Target, a methylated-DNA-[protein]-cysteine S-methyltransferase DNA binding domain-containing protein from Mycosphaerellales: MPRSEEAAMWYSAVYKAVQEVPYGRVTSYGHIARLLGYPERPRQVGICLKHLPEYADQPDARFNSTTVPWQRIINSKGIISHRGVGGAAKQEAALIQEGVEVTRGSLGERIIDFTVYGWFPPRLPSDREQEEMRAG

Starting minibinder, 68 residues: DVEEEAERFLERMKAEAERARSNEELDALEDRFWEEFERITDRARNQAEFMIWLAAYLEFLDLVRELR

This is the structural model for those sequences.
Amino acid sequence: MPRSEEAAMWYSAVYKAVQEVPYGRVTSYGHIARLLGYPERPRQVGICLKHLPEYADQPDARFNSTTVPWQRIINSKGIISHRGVGGAAKQEAALIQEGVEVTRGSLGERIIDFTVYGWFPPRLPSDREQEEMRAG
Amino acid sequence: DVEEEAERFLERMKAEAERARSNEELDALEDRFWEEFERITDRARNQAEFMIWLAAYLEFLDLVRELR
């Protein structure tokens, strides 16, 4: 039996997690998946971001290209992929606007230095806050 | 319709997964599901169709996890 409720929860959870990535920082699809408790699902993070509604199409949607900072998610090698959300050039431009330096590798790939711009917390800030409230 | 199409594909893939004799066979089925999922959803039909296929895909991944 399909788990339509689970799919809706996954979809929402991915976007909420991406919304927690700080301005001017980047993380990987796999790290988002790990933060959500499903380290085996990096491809399912990517596909949710690929299908993020454009603001122009759904301006009132809770999750669209304006409310979700999709540009802050790159692959584990620090590279903007050719098939990334909104195309590699759009993602690069959005990150440059945030002050993130994008360089070119020897094959022309778009590289971001995770040692400078990476964001890899062990838990989502929202999850840590909830745990602290329970403990407090 | 899209729900029936996704359900038929999911049922076929689940049957193949139940008959798999190794993790390598399950890995191959997972890749086949991903390829078909990506092909179908890349056409960008609409959000509702995407959610139907995502639900099928997540259900398949849950089954594969149990079978490993």

The site comprised the target's helical residues R3, S4, E6, A7, A8, W10, Y11, R43, Q44, I47, K50 and H51, plus E40, R41 and R83 in loops. The binder faced it with helices 2 and 3. All structures and binding effects here are model predictions, and experiments might show something different. Below, residues belong to the binder unless marked as the target's.

## Candidate 1: L54→V/R65→W

In helix 3, L54 rested against target A7 and W10, while R65 formed a salt bridge with target E40. The pair of substitutions was predicted to be damaging. No reliable pose emerged, so either the shorter side chain or the lost charge could have been responsible.

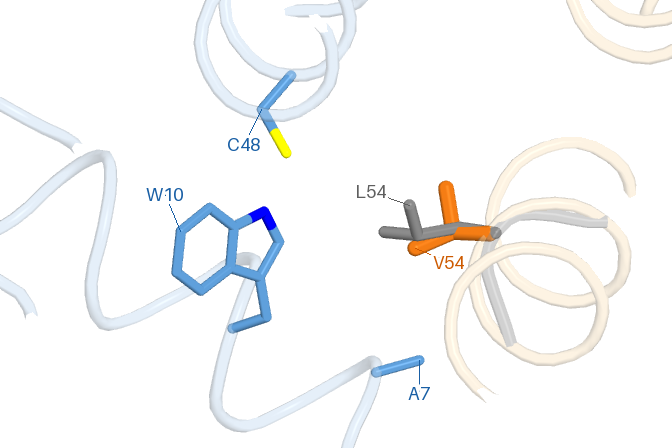
L54→V overlaid on the earlier pose near target A7, W10 and C48, with the old side chain gray, the new one orange and target residues blue. The close-ups each come from a single predicted structure, whose polar contacts are dashed; a bond that most other predictions lack is treated as absent in the text.

## Candidate 2: F50→R

The ring of F50, in helix 3, lay against target Y11, I47 and H51. Arginine here was predicted to be damaging, and the binder could not be placed with confidence. This design may have depended on the ring to cover that largely nonpolar patch.

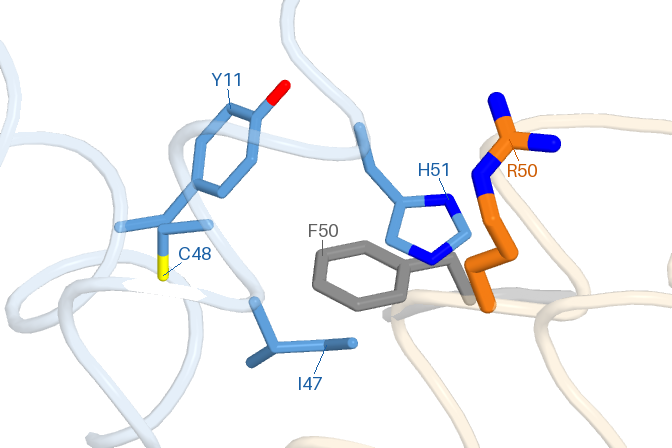
F50→R overlaid on the earlier pose, beside target Y11, I47, C48 and H51.

## Candidate 3: F50→L/L58→A

Along with the ring at 50, this candidate replaced L58, which touched target A7, W10 and R41 from helix 3. The prediction was again damaging, with an uncertain pose. Both substitutions removed nonpolar bulk, plausibly leaving too little to seat the helix.

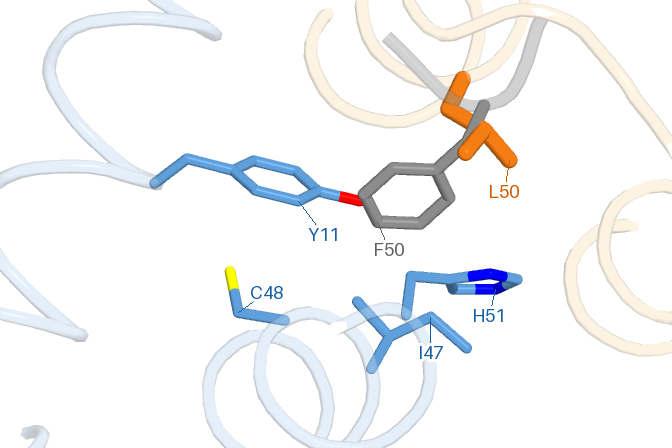
F50→L with target Y11, I47, C48 and H51.

## Candidate 4: A55→G

A55, in helix 3, sat against target R3. Removing its methyl group was predicted to be advantageous, making this the best design so far. G55 only grazed target R3 and A7, and L58 lost contact with target A7. The contacts did not explain the gain, though glycine, usually costly in a helix, may have eased a tight fit.

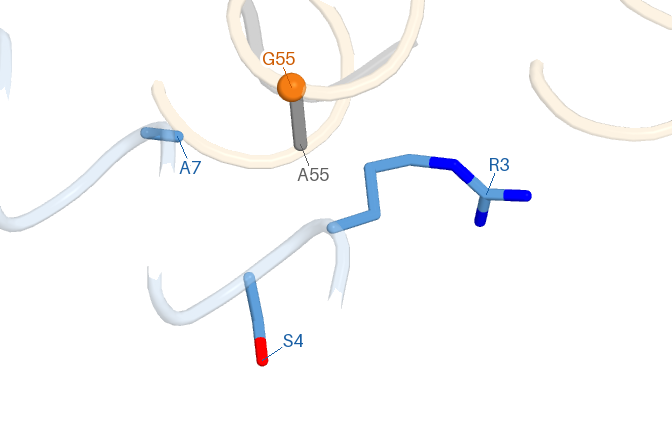
A55→G near target R3, S4 and A7.

## Candidate 5: D62→R/R65→K

Toward the end of helix 3, D62 paired with target R41 but lay near the like-charged target E6. R65 paired with target E40 but lay near target R41. Together the substitutions were predicted to be advantageous, and both were carried forward.

R62 now bridged to target E6, and K65 kept the bridge to target E40. L10 and E59 gained contact with target R3, while L58 left target Q44. Relief of charge repulsion was a likely reason, though neither substitution was tested alone.

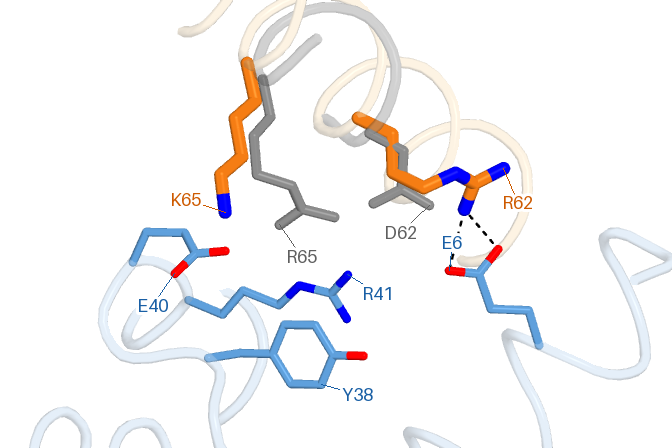
D62→R/R65→K with target E6, Y38, E40 and R41.

## Candidate 6: L54→V

This time the leucine against target A7 and W10 was replaced on its own. Valine was predicted to be severely damaging, and no dependable pose remained. Being shorter and branched next to the backbone, it probably filled the space poorly and suited the helix less well.

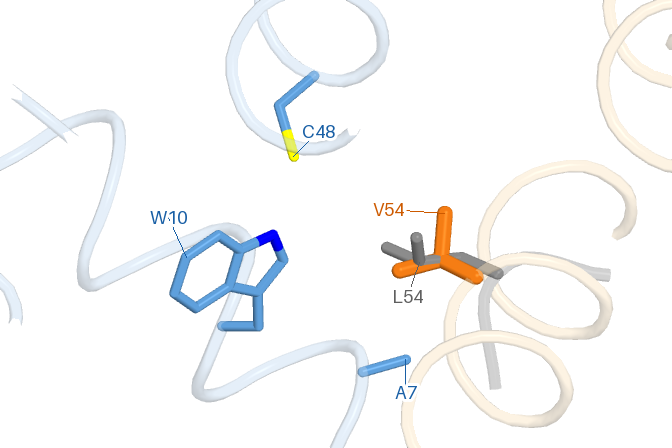
L54→V beside target A7, W10 and C48.

## Candidate 7: W34→D/R62→Y

W34, in helix 2, covered target R43 and I47, and R62 held its salt bridge to target E6. This combination was predicted to be damaging. D34 still touched target R43 and hydrogen-bonded to target Q44, but Y62 found no lasting partner. New contacts elsewhere, including an E38 bridge to target R83, apparently did not offset losing the E6 pairing, the cover over target I47, or both.

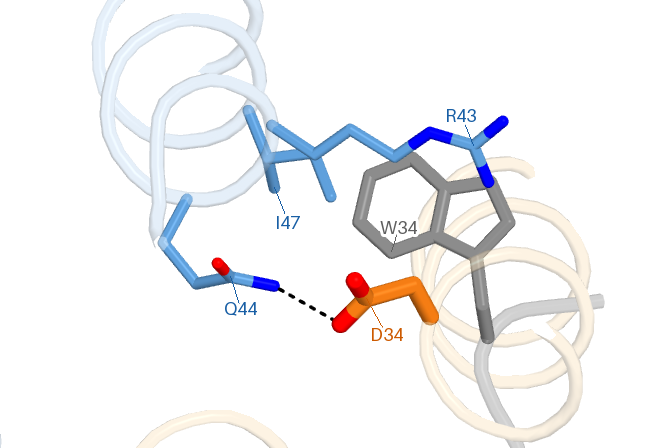
W34→D with target R43, Q44 and I47.

## Candidate 8: F50→R/Y57→E

F50 still lay against target Y11, I47 and H51, while Y57, also in helix 3, leaned on target Q44 and hydrogen-bonded to it. Replacing both rings was predicted to be strongly advantageous, giving a new best design so far.

R50 lay along target H51 and hydrogen-bonded to it, and E57 kept a hydrogen bond to target Q44. E38 bridged to target R83, W34 reached target Q44 and L54 reached target Y11. Q47 lost its hydrogen bond to target Y11, and L58 its contact with target W10.

F50→R alone had been damaging in candidate 2, so context evidently mattered. Glutamate may have suited the arginine-rich surroundings of target Q44, but the substitutions already kept at 55, 62 and 65 could also have made the difference.

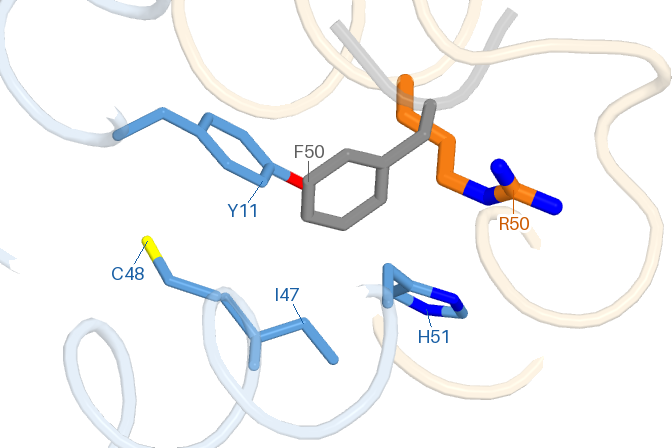
F50→R with target Y11, I47, C48 and H51.

## Candidate 9: L58→V/K65→R

L58 now touched target E6 and R41, and K65 only brushed target E40. The outcome was predicted to be very damaging. R65 formed a salt bridge with target E40 and L54 gained target W10, but V58 reached only target R41, and R50 lost its hydrogen bond to target H51. Valine may have been too short, or arginine less suitable at 65.

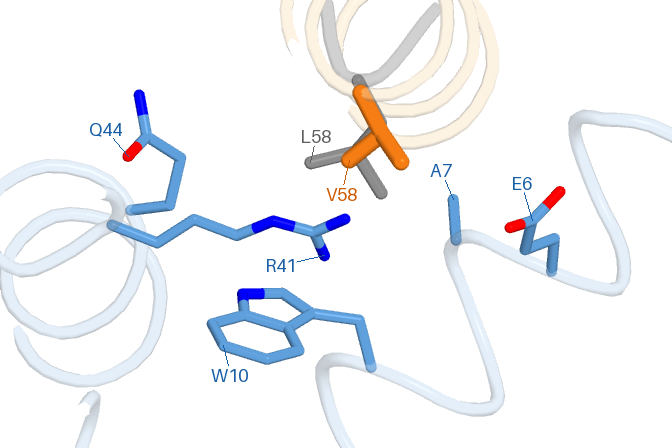
L58→V among target E6, A7, W10, R41 and Q44.

## Candidate 10: L10→G/L58→Y

L10 contacted target R3 from helix 1, and L58 lay against target E6 and R41. These substitutions were predicted to be highly damaging, leaving the binder's position unresolved. Glycine could have weakened helix 1, and tyrosine could have crowded the interface.

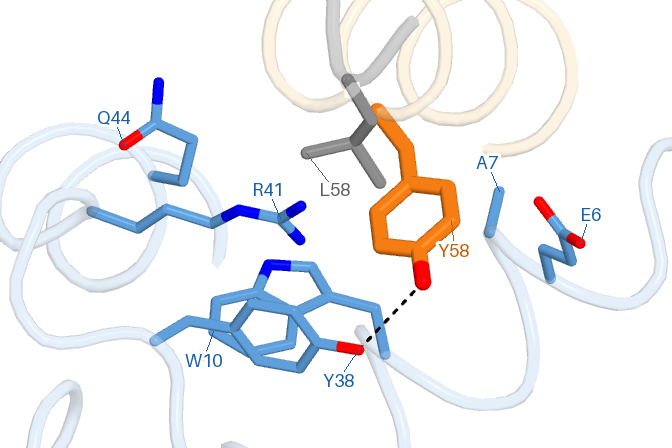
L58→Y with target E6, A7, W10, Y38, R41 and Q44.

## Candidate 11: E7→N/D31→S/Q47→R

E7 in helix 1 and D31 in helix 2 formed salt bridges with target R3 and R43, respectively, while Q47 in helix 3 touched target Y11. Changing all three was predicted to be severely damaging.

N7 hydrogen-bonded to target R3, which also picked up a bridge from E3, but S31 and R47 made no consistent contact. W34 lost target Q44 and I47. Making the binder more positive against a largely basic site probably contributed.

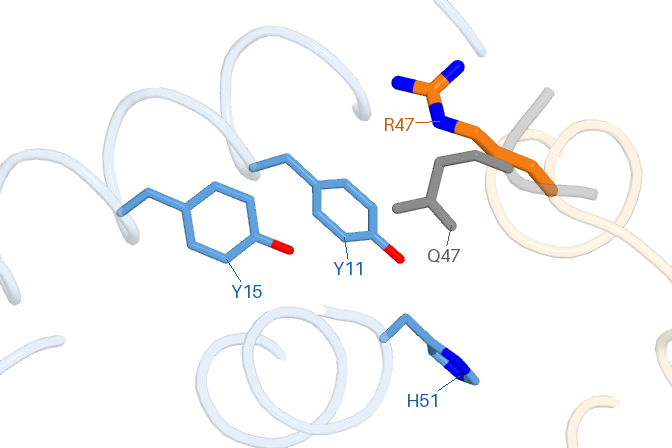
Q47→R near target Y11, Y15 and H51.

## Candidate 12: D31→Q/E38→K/R50→Q

On helix 2, D31 paired with target R43, and E38 with target K50 and R83. R50 was hydrogen-bonded to target H51. The prediction was strongly damaging, with no trustworthy pose. Lysine at 38 would have faced positive charges, a plausible cause that could not be separated from the other two substitutions.

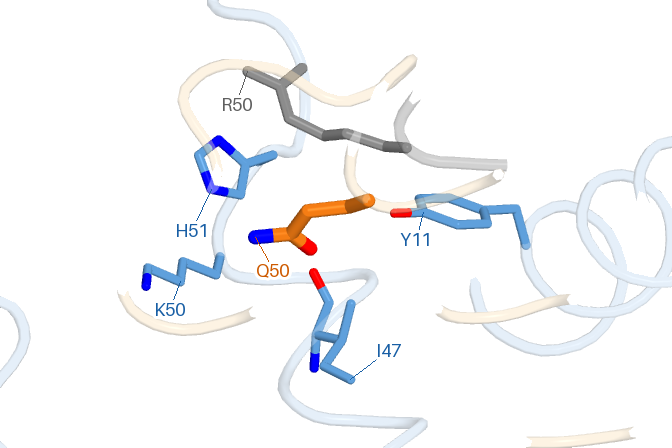
R50→Q with target Y11, I47, K50 and H51.

## Candidate 13: W34→Q/T41→I/M51→L

W34 spanned target R43, Q44 and I47, and T41, further along helix 2, skimmed target I47 and H51. M51, in helix 3, sat against target A7, A8 and Y11. The trio was predicted to be advantageous and became the best design so far.

Q34 stayed against target R43 and hydrogen-bonded to target Q44, I41 settled onto target I47, and L51 added target S4 to methionine's contacts. L54 and E57 also pressed against target Q44, although E38 lost its bridge to target K50 and R50 its hydrogen bond. Isoleucine may have taken over tryptophan's job of covering target I47, something the polar replacement in candidate 7 had lacked.

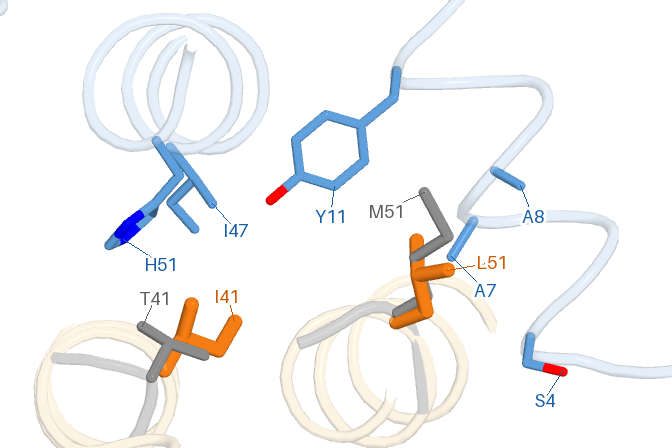
M51→L/T41→I with target S4, A7, A8, Y11, I47 and H51.

## Candidate 14: E35→K/E38→R/R50→E

E35, in helix 2, was at the fringe of target R43, E38 bridged to target R83, and R50 lay along target H51. Reversing all three charges was predicted to be very damaging.

K35 stayed peripheral and E50 hydrogen-bonded to target H51, but R38 had no stable partner and Q47 lost target Y11. As in candidate 12, positive charge at 38 was a suspect, though position 50 changed both times too.

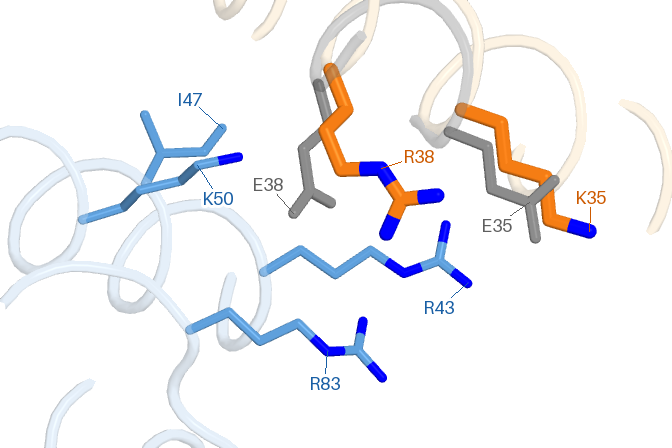
E38→R/E35→K near target R43, I47, K50 and R83.

## Candidate 15: E7→D/L58→S

E7 paired with target R3, while L58 nestled against target E6, W10 and R41. Shortening both was predicted to be damaging. D7 kept the salt bridge, whereas S58 traded leucine's packing for a hydrogen bond to target Q44. Q34 lost its own bond to that residue, and E59 left target R3. The missing nonpolar bulk at 58 seemed the likelier cause.

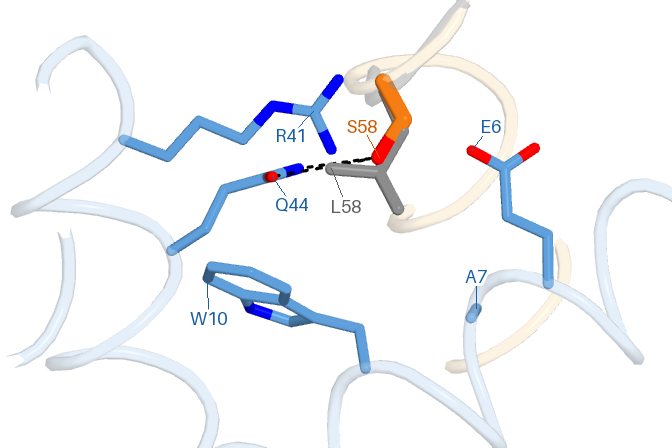
L58→S with target E6, A7, W10, R41 and Q44.

## Candidate 16: D31→E/Q34→E

D31 bridged to target R43, and Q34 touched that arginine while hydrogen-bonding to target Q44. Two glutamates were predicted to be tolerated, with essentially no change, and were not carried forward.

E34 reproduced the glutamine's contacts, E31 had no persistent partner, and E38 regained its bridge to target K50. The bridge from 31 was perhaps dispensable, or its loss was compensated.

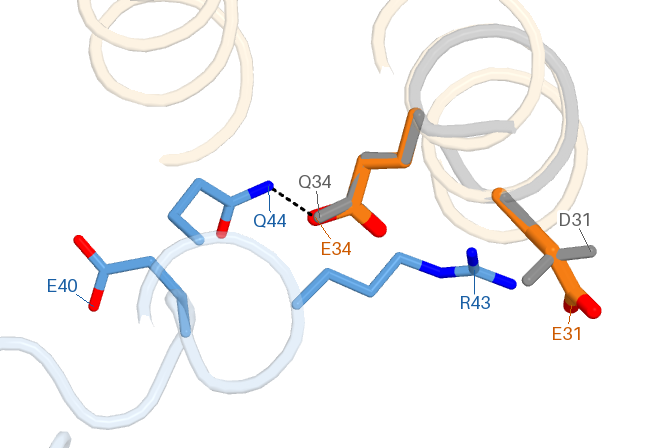
Q34→E/D31→E beside target E40, R43 and Q44.

## Candidate 17: E35→Y/L54→I

E35 made only glancing contact with target R43, and L54 lay against target A7, Y11 and Q44. This pair was predicted to be damaging. Y35 remained marginal, and I54 exchanged target Q44 for target I47. Isoleucine branches next to the backbone as valine does, so shape at 54 may have mattered, although losing the acid at 35 could also have contributed.

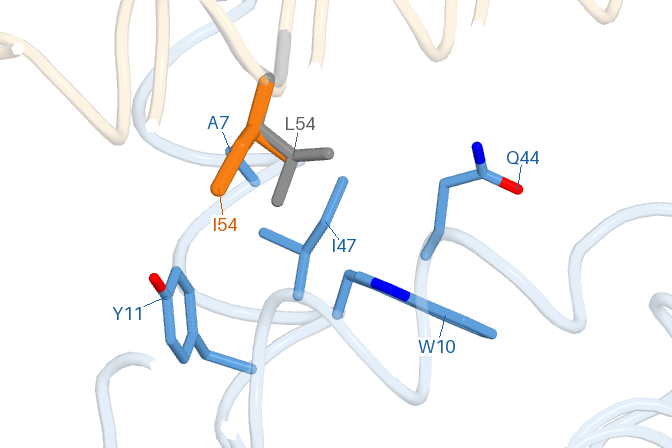
L54→I with target A7, W10, Y11, Q44 and I47.

## What this target wants from a binder

The best design overall was candidate 13, predicted to be a large improvement on the start, with a confidently modelled interface. It carried W34→Q/T41→I/F50→R/M51→L/A55→G/Y57→E/D62→R/R65→K.

Final sequence: DVEEEAERFLERMKAEAERARSNEELDALEDRFQEEFERIIDRARNQAERLIWLGAELEFLRLVKELR

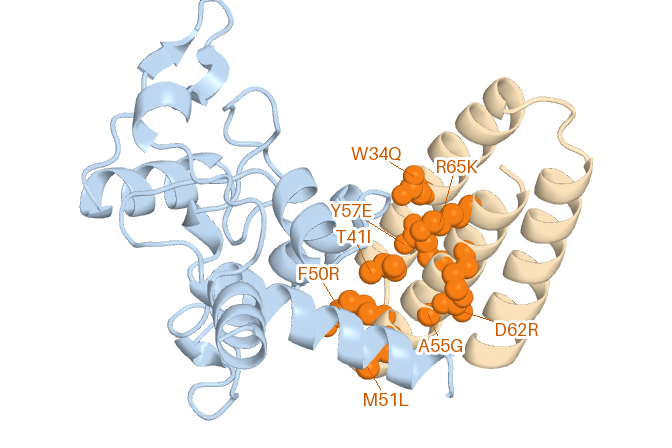
The final complex, with the target pale blue, the binder pale orange and side chains that differ from the start as orange spheres.

The predictions favored a nonpolar core of leucines on helix 3: L51 against target S4, A7, A8 and Y11, L54 against target A7, Y11 and Q44, and L58 against target E6, W10 and R41. Glycine was preferred to alanine at 55, and I41 covered target I47 from helix 2.

Around that core, they favored acids facing the target's basic residues: E7 and E59 at target R3, E38 at target R83, D42 at target K50 and, less critically, D31 at target R43. Target Q44 took hydrogen bonds from E57 and from glutamine or glutamate at 34. Arginine fitted at 62, opposite target E6, and at 50, along target H51, though the latter succeeded only alongside E57 and the earlier substitutions.

The clearest thing to avoid, by these predictions, was valine at 54. Isoleucine there, any tested replacement of L58, and positive charge at 38 also appeared only in losing candidates, but always with other substitutions, so those warnings are less certain.